Side-chain swaps in a minibinder against 5-hydroxyisourate hydrolase

The target is 5-hydroxyisourate hydrolase from Lecanoromycetidae.

Target sequence: METAGPVQPQPSSIIQTSPTKDPITCHVLDLTTGRPAPSLSVTLTLLRPLGPSTPFKAITNADGRVTKWQGEEGPSLQEMFDNLAEHPDGKLVWALKFETGQYYGEGNTFFPEVEVRFFVFPREGHYHVPLLLGPWSYTTYRGS

Starting binder sequence: SEEADDAYRGVADFLQFLGEYSSIEDVVGVAEHIIAALKGNGAEPELLRRLEELLQRYREEAQ

Structure prediction before any mutation:
């Protein structure tokens, strides 16, 4: 632990609530406007190694981001990552599901939802998933 | 317009935050994609011009 530990005020970089930022984040840009997509409902589910977990849920903020997830009873997302990092025998599969039909209105989009499944190696510590969203197309990517 | 200014800031913020997790070459590709999509959606010419200038700055950084 760092200088920010229990004994002194944290530097401003730690004010970004890094200790409270979850290990999977996403960011949505709405291509109909060029602006972030606020108030979009998103769920996050561990699909492998075993079938779907109880989902984590969130709503994008004013900047179109999700940085913290709400889970039901059971471990937090950070606790799951910490536990899974101890046994990194294979890559995990997680899914983000964006409720795009609610966001655009079901008559205004081809997509009732958009689900992005992606591989996770727990020891990497953080994953960010961008989504370029429109009512008739979407794009996501993983940088090299 | 105020709408074009807001869109420019939204795209610029999206690309800047993305650059914290992606290579400059990937940011260039995403910027190209965003501009093409906004052009196809009839975005204001001034917004597109400003975004092309931003894209050019990213391209120069990638060299």
């Amino acid at each position: 632990m760092e200088t920010a530990g229990p004994v002194q005020p944290q530097p401003s970089s730690i004010i970004q609530t890094s200790p409270t930022k979850d290990p999977i984040t996403c960011h949505v840009l709405d291509l109909t406007t060029g602006r972030p997509a606020p108030s979009l409902s998103v769920t996050l589910t561990l699909l492998r190694p075993l079938g779907p977990s109880t989902p984590f849920k969130a709503i994008t903020n004013a900047d179109g981001r999700v940085t913290k997830w709400q889970g039901e009873e059971g471990p937090s997302l950070q606790e799951m990552f910490d536990n899974l990092a101890e046994h990194p025998d294979g890559k995990l599969v997680w899914a983000l599901k964006f409720e795009t039909g609610q966001y655009y209105g079901e008559g205004n989009t081809f997509f009732p939802e958009v689900e992005v499944r992606f591989f996770v190696f727990p020891r990497e510590g953080h994953y960010h998933v961008p989504l370029l969203l429109g009512p008739w197309s979407y794009t996501t990517y993983r940088g090299s | 317009s105020e709408e074009a200014d807001d869109a420019y800031r939204g795209v610029a913020d999206f690309l800047q935050f993305l650059g914290e997790y992606s290579s400059i070459e990937d940011v260039v590709g995403v910027a190209e994609h965003i501009i093409a999509a906004l052009k196809g959606n009839g975005a204001e010419p001034e917004l597109l011009r400003r975004l092309e200038e931003l894209l050019q700055r990213y391209r120069e950084e990638a060299q």

All structures and effects on binding described here are computed estimates, and none has been measured.

1. The V11L/S23Q variant is predicted to bind the target far less avidly than the running best, here the starting design. In the binder's first helix, Leu11 meets target Leu29 and Gly34 as Val11 did, while loop position 23 only grazes target Ser144 with either side chain. However, binder Ala7 loses target Gly34, and binder Ile34 loses target Leu31. The larger leucine may wedge the surfaces apart, although its effect is not isolated.

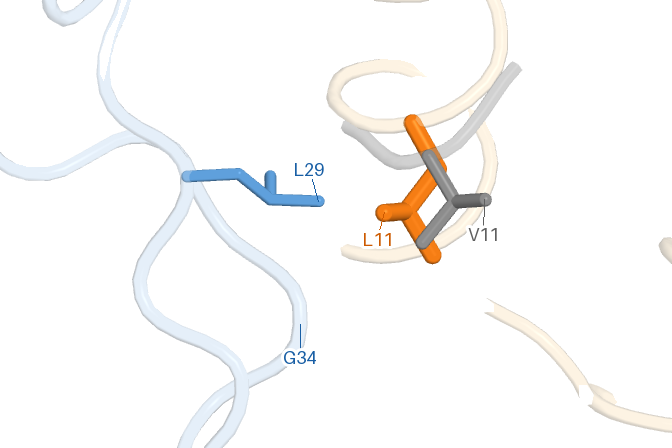
V11L beside target Leu29 and Gly34, with the old side chain gray, the new one orange and target residues blue. Only one of the repeated predictions is pictured each time, with dashes for its possible hydrogen bonds; a bond that most other predictions lack is treated as absent in the text.

2. The F14Y/L18V/D26I variant is expected to bind the target much less tightly than the running best. Before the swaps, binder Phe14 lies against target His27, Val28, Leu29, Pro130 and Leu132, binder Leu18 also touches that proline, and binder Asp26 hydrogen-bonds to target Ser144. The variant cannot be placed reliably. An added hydroxyl at 14 or a shorter side chain at 18 could spoil the fit to this largely nonpolar surface.

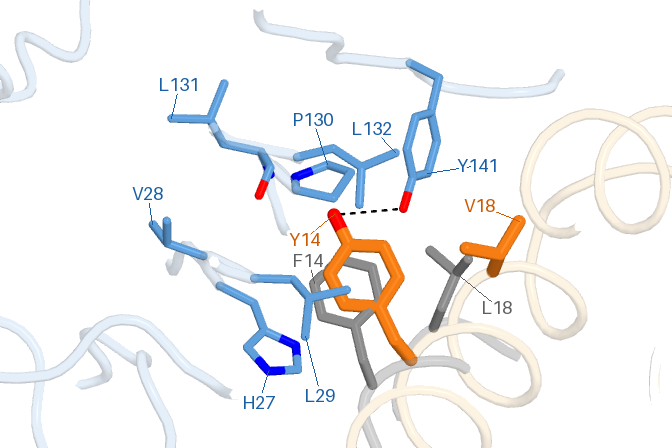
F14Y/L18V with target His27, Val28, Leu29, Pro130 and Leu132.

3. Under D13K/L18H/A37L, predicted affinity for the target falls far below that of the running best. No dependable binding mode emerges. Binder Lys13 reverses a charge that paired with target Arg65, binder His18 is more polar than the leucine that met target Pro130, and binder Leu37 adds bulk where alanine touched target Leu31. Any of these could contribute.

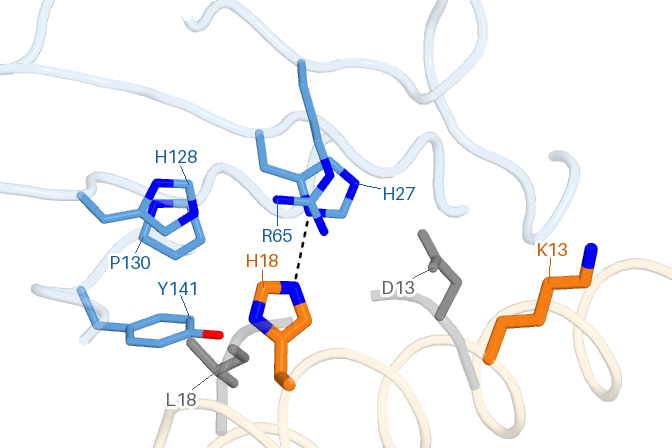
D13K/L18H with target His27, Arg65, His128 and Pro130.

4. With V11Y applied, modelled binding to the target is greatly reduced relative to the running best. The binder's placement becomes uncertain. Its compact Val11 sat against target Leu29 and Gly34, and because glycine lets a helix approach closely, there is probably little room for an aromatic ring.

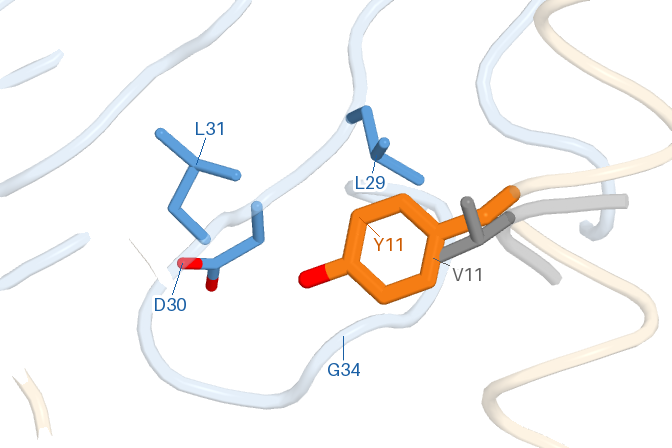
V11Y with target Leu29, Asp30, Leu31 and Gly34.

5. The V11H variant is predicted to bind far less avidly than the running best. Valine's contacts with target Leu29 and Gly34 again give way to an uncertain complex. Leucine, tyrosine and histidine differ in polarity but are all larger than valine, which suggests that size limits binder position 11.

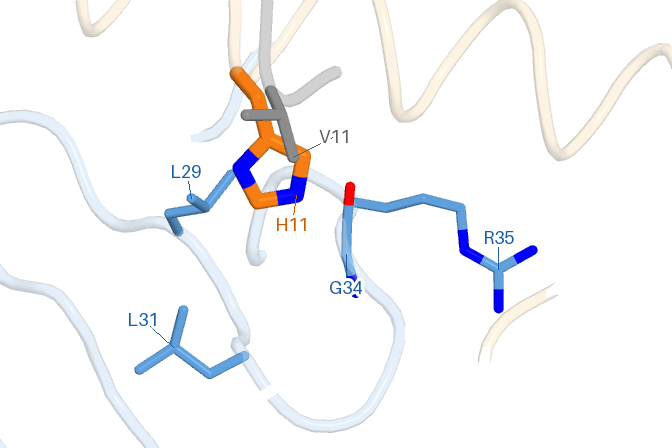
V11H with target Leu29, Leu31, Gly34 and Arg35.

6. Taken alone, Y21T is expected to leave binding about as tight as in the running best, and it is not kept. Binder Tyr21, late in the first helix, hydrogen-bonds to target Lys21 and rests on target His126 and His128. Threonine retains only the His128 contact, so the others apparently add little here.

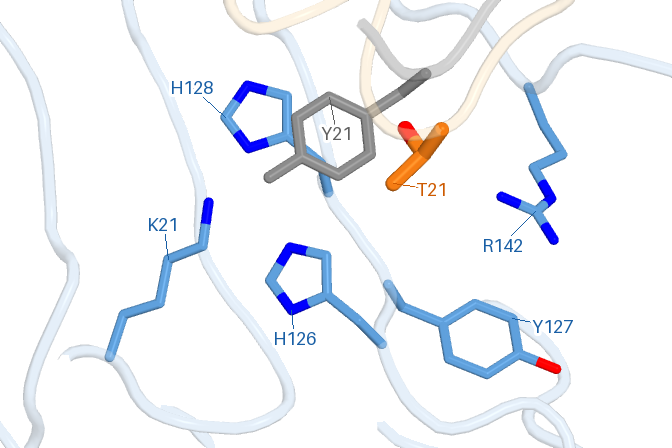
Y21T with target Lys21, His126, Tyr127 and His128.

7. Under L18P/D26A, affinity is expected to drop steeply from that of the running best. The swaps remove the leucine that covered target Pro130 and the carboxylate beside target Ser144, leaving no trustworthy arrangement of the chains. Proline lacks a backbone amide hydrogen and may distort the first helix, although the two effects cannot be separated.

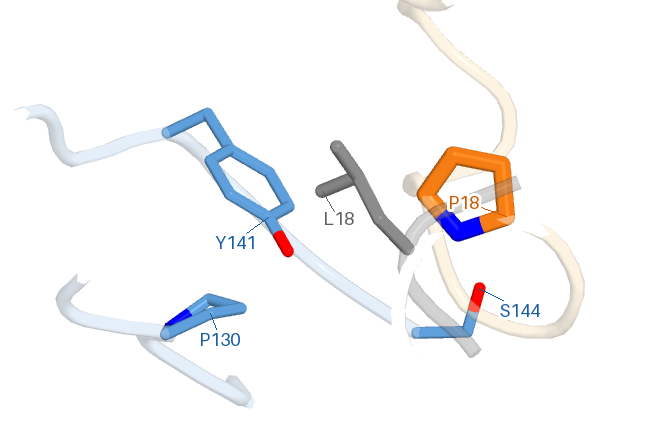
L18P with target Pro130, Tyr141 and Ser144.

8. With D6T applied, predicted binding is maintained, and the starting design remains the running best. Binder Asp6, early in the first helix, forms a salt bridge with target Arg35. Threonine still touches that arginine without pairing charges, and binder Glu3 gains a backbone hydrogen bond to it. The salt bridge thus seems replaceable.

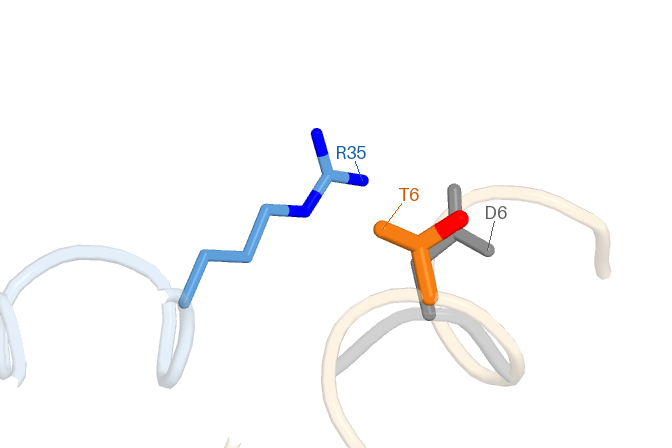
D6T beside target Arg35.

9. The D6A variant is predicted to bind more avidly than the running best, and it takes that place. Binder Ala6 gives up the salt bridge but stays against target Arg35. The contacts alone do not explain the gain. Alanine favors a helix more than either aspartate or threonine does, which may account for the difference.

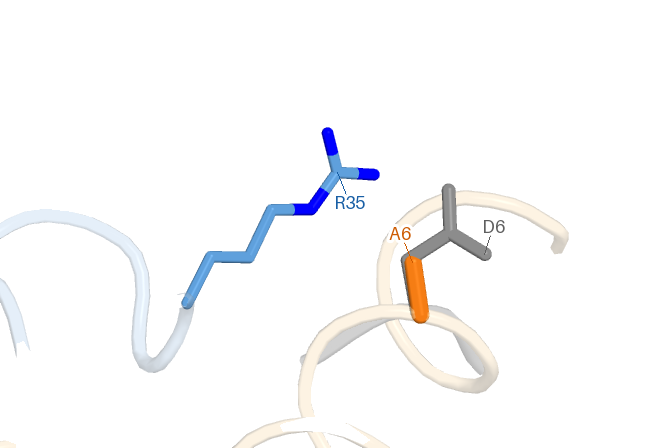
D6A beside target Arg35.

10. The F17H/D26L variant is expected to bind more tightly than the running best, and both swaps are carried forward. In the binder's first helix, Phe17 touched target His27, Arg65 and His128, whereas His17 keeps only Arg65. In its second helix, Leu26 trades a hydrogen bond to target Ser144 for contact with target Tyr141. Binder Glu20 also gains a salt bridge to target Lys21. Leucine plausibly suits the aromatic surface, but neither swap can be credited alone.

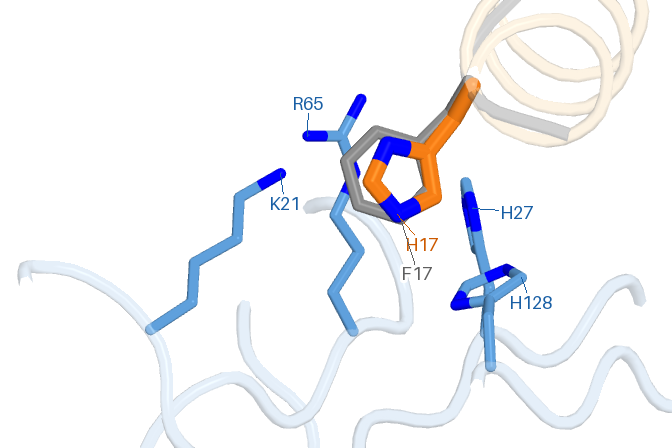
F17H with target Lys21, His27, Arg65 and His128.

11. Under A6L/R9K/H17D, computed affinity goes up, and this variant becomes the running best. Binder Leu6 touches target Arg35 as alanine did, and binder position 9 makes no lasting contact before or after. Where binder His17 merely touched target Arg65, Asp17 adds a salt bridge to it, lies against target His27, and hydrogen-bonds to target His27 and His128. This polar network is the likeliest source of the gain, though it is not isolated, and binder Tyr21 loses a hydrogen bond to target His126.

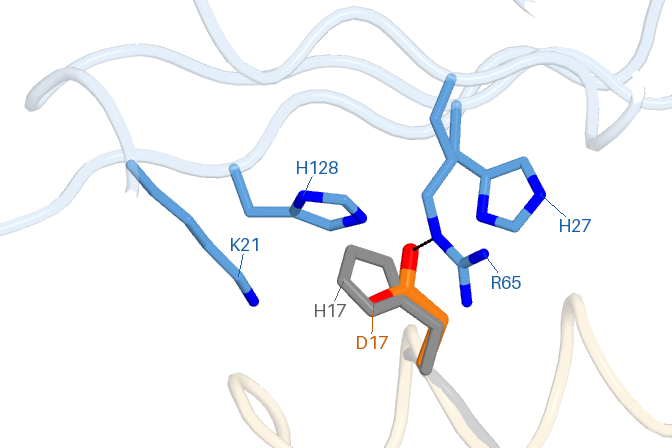
H17D with target Lys21, His27, Arg65 and His128.

12. With D17N applied, modelled binding is maintained, and the running best keeps its aspartate. Binder Asn17 still contacts target His27 and Arg65 and hydrogen-bonds to the former, but loses the salt bridge and the bond to target His128. A short side chain that accepts hydrogen bonds may therefore matter more than charge.

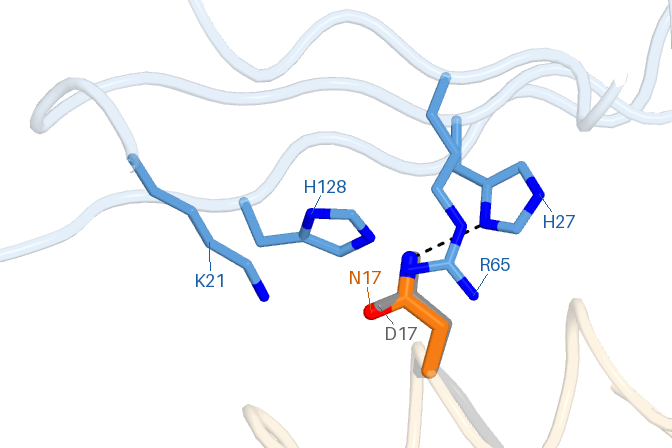
D17N with target Lys21, His27, Arg65 and His128.

13. The F14T/D17S/E20Y variant is predicted to bind far less avidly than the running best. It finds no convincing position on the target. The swaps remove the ring spanning the target's strands, shorten the partner of target His27 and Arg65, and take away the charge that paired with target Lys21. Losing binder Phe14 is plausibly costly, but its share is unknown.

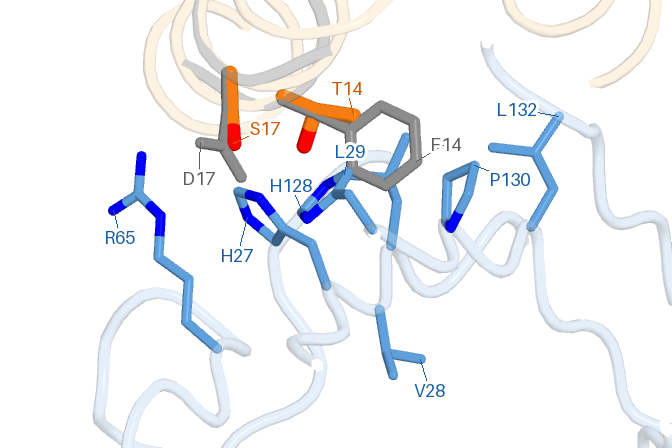
F14T/D17S, laid onto the earlier design's pose, with target His27, Leu29, Arg65, His128 and Pro130.

14. Taken alone, the I34N variant is expected to bind much less tightly than the running best. Binder Ile34, in the second helix, nestles among target Leu29, Leu31 and Leu132, which asparagine scarcely reaches. Binder Val11 also loses target Leu29, while binder Phe14 and Leu38 pick up target Leu131 and Thr33, respectively. A polar amide is probably a poor match for this leucine cluster.

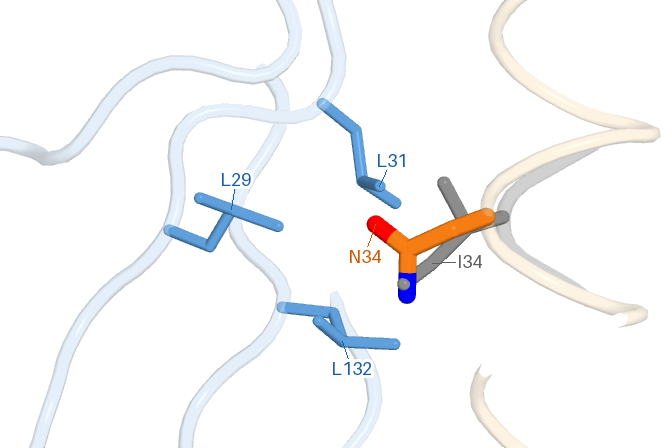
I34N with target Leu29, Leu31 and Leu132.

15. Under L6R/Y21D, modelled affinity goes down relative to the running best. Binder Arg6 preserves contact with target Arg35 but brings two positive charges together. Binder Asp21 lacks tyrosine's hydrogen bond to target Lys21 and only brushes target His126 and His128. Binder Asp17 also loses its packing against target Arg65, while binder Phe14 gains target Leu131. Since threonine at 21 is tolerated in an earlier design, repulsion at 6 is a reasonable suspect, though aspartate may carry its own cost.

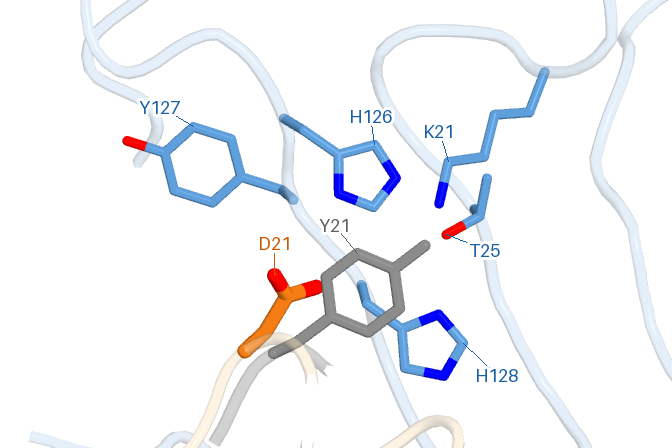
Y21D with target Lys21, Thr25, His126 and His128.

16. With L6A applied, predicted binding is maintained, and the running best is unchanged. Both side chains rest against target Arg35, so leucine's extra bulk appears to add little. This supports the inference that H17D, more than A6L, underlies the gain in variant 11.

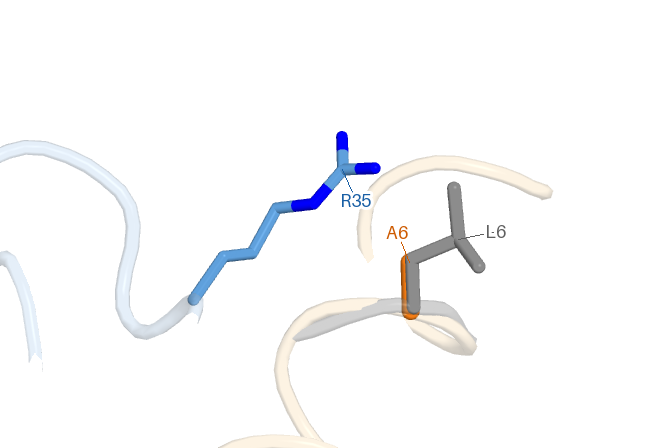
L6A beside target Arg35.

The best design overall is variant 11, which carries D6L/R9K/F17D/D26L relative to the start. It is predicted to bind far better than the starting design, and its interface is modelled with confidence.

Final binder sequence: SEEADLAYKGVADFLQDLGEYSSIELVVGVAEHIIAALKGNGAEPELLRRLEELLQRYREEAQ

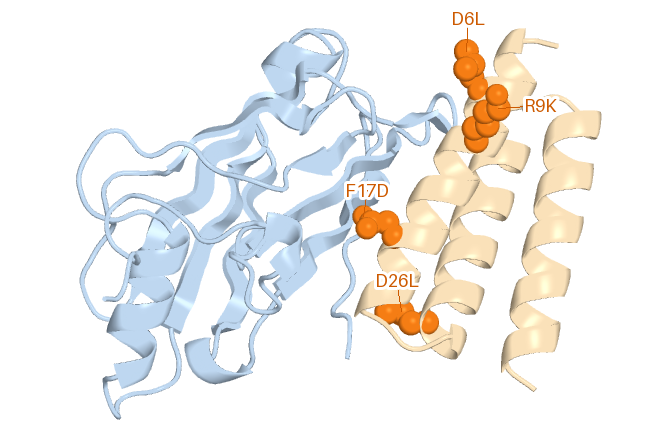
The final complex, with the target pale blue, the binder pale orange and the side chains that differ from the start as orange spheres.

Against this target, the predictions favor a closely fitted nonpolar core: a small valine at binder position 11 against target Leu29 and Gly34, and isoleucine at binder position 34 in the target's leucine cluster. Binder Phe14 and Leu18 extend this core over target Pro130, although they are changed only in combination with other swaps. Around the core, the predictions favor aspartate or asparagine at binder position 17, facing target His27 and Arg65, and helix-forming alanine or leucine at binder position 6, beside target Arg35. With less direct support, they favor binder Leu26 on target Tyr141 and acidic residues at binder positions 13 and 20, opposite target Arg65 and Lys21. On the binder, the changes to avoid are larger side chains at 11 and a polar one at 34, and probably also replacement of Phe14, proline within the first helix, and positive charge facing either target arginine.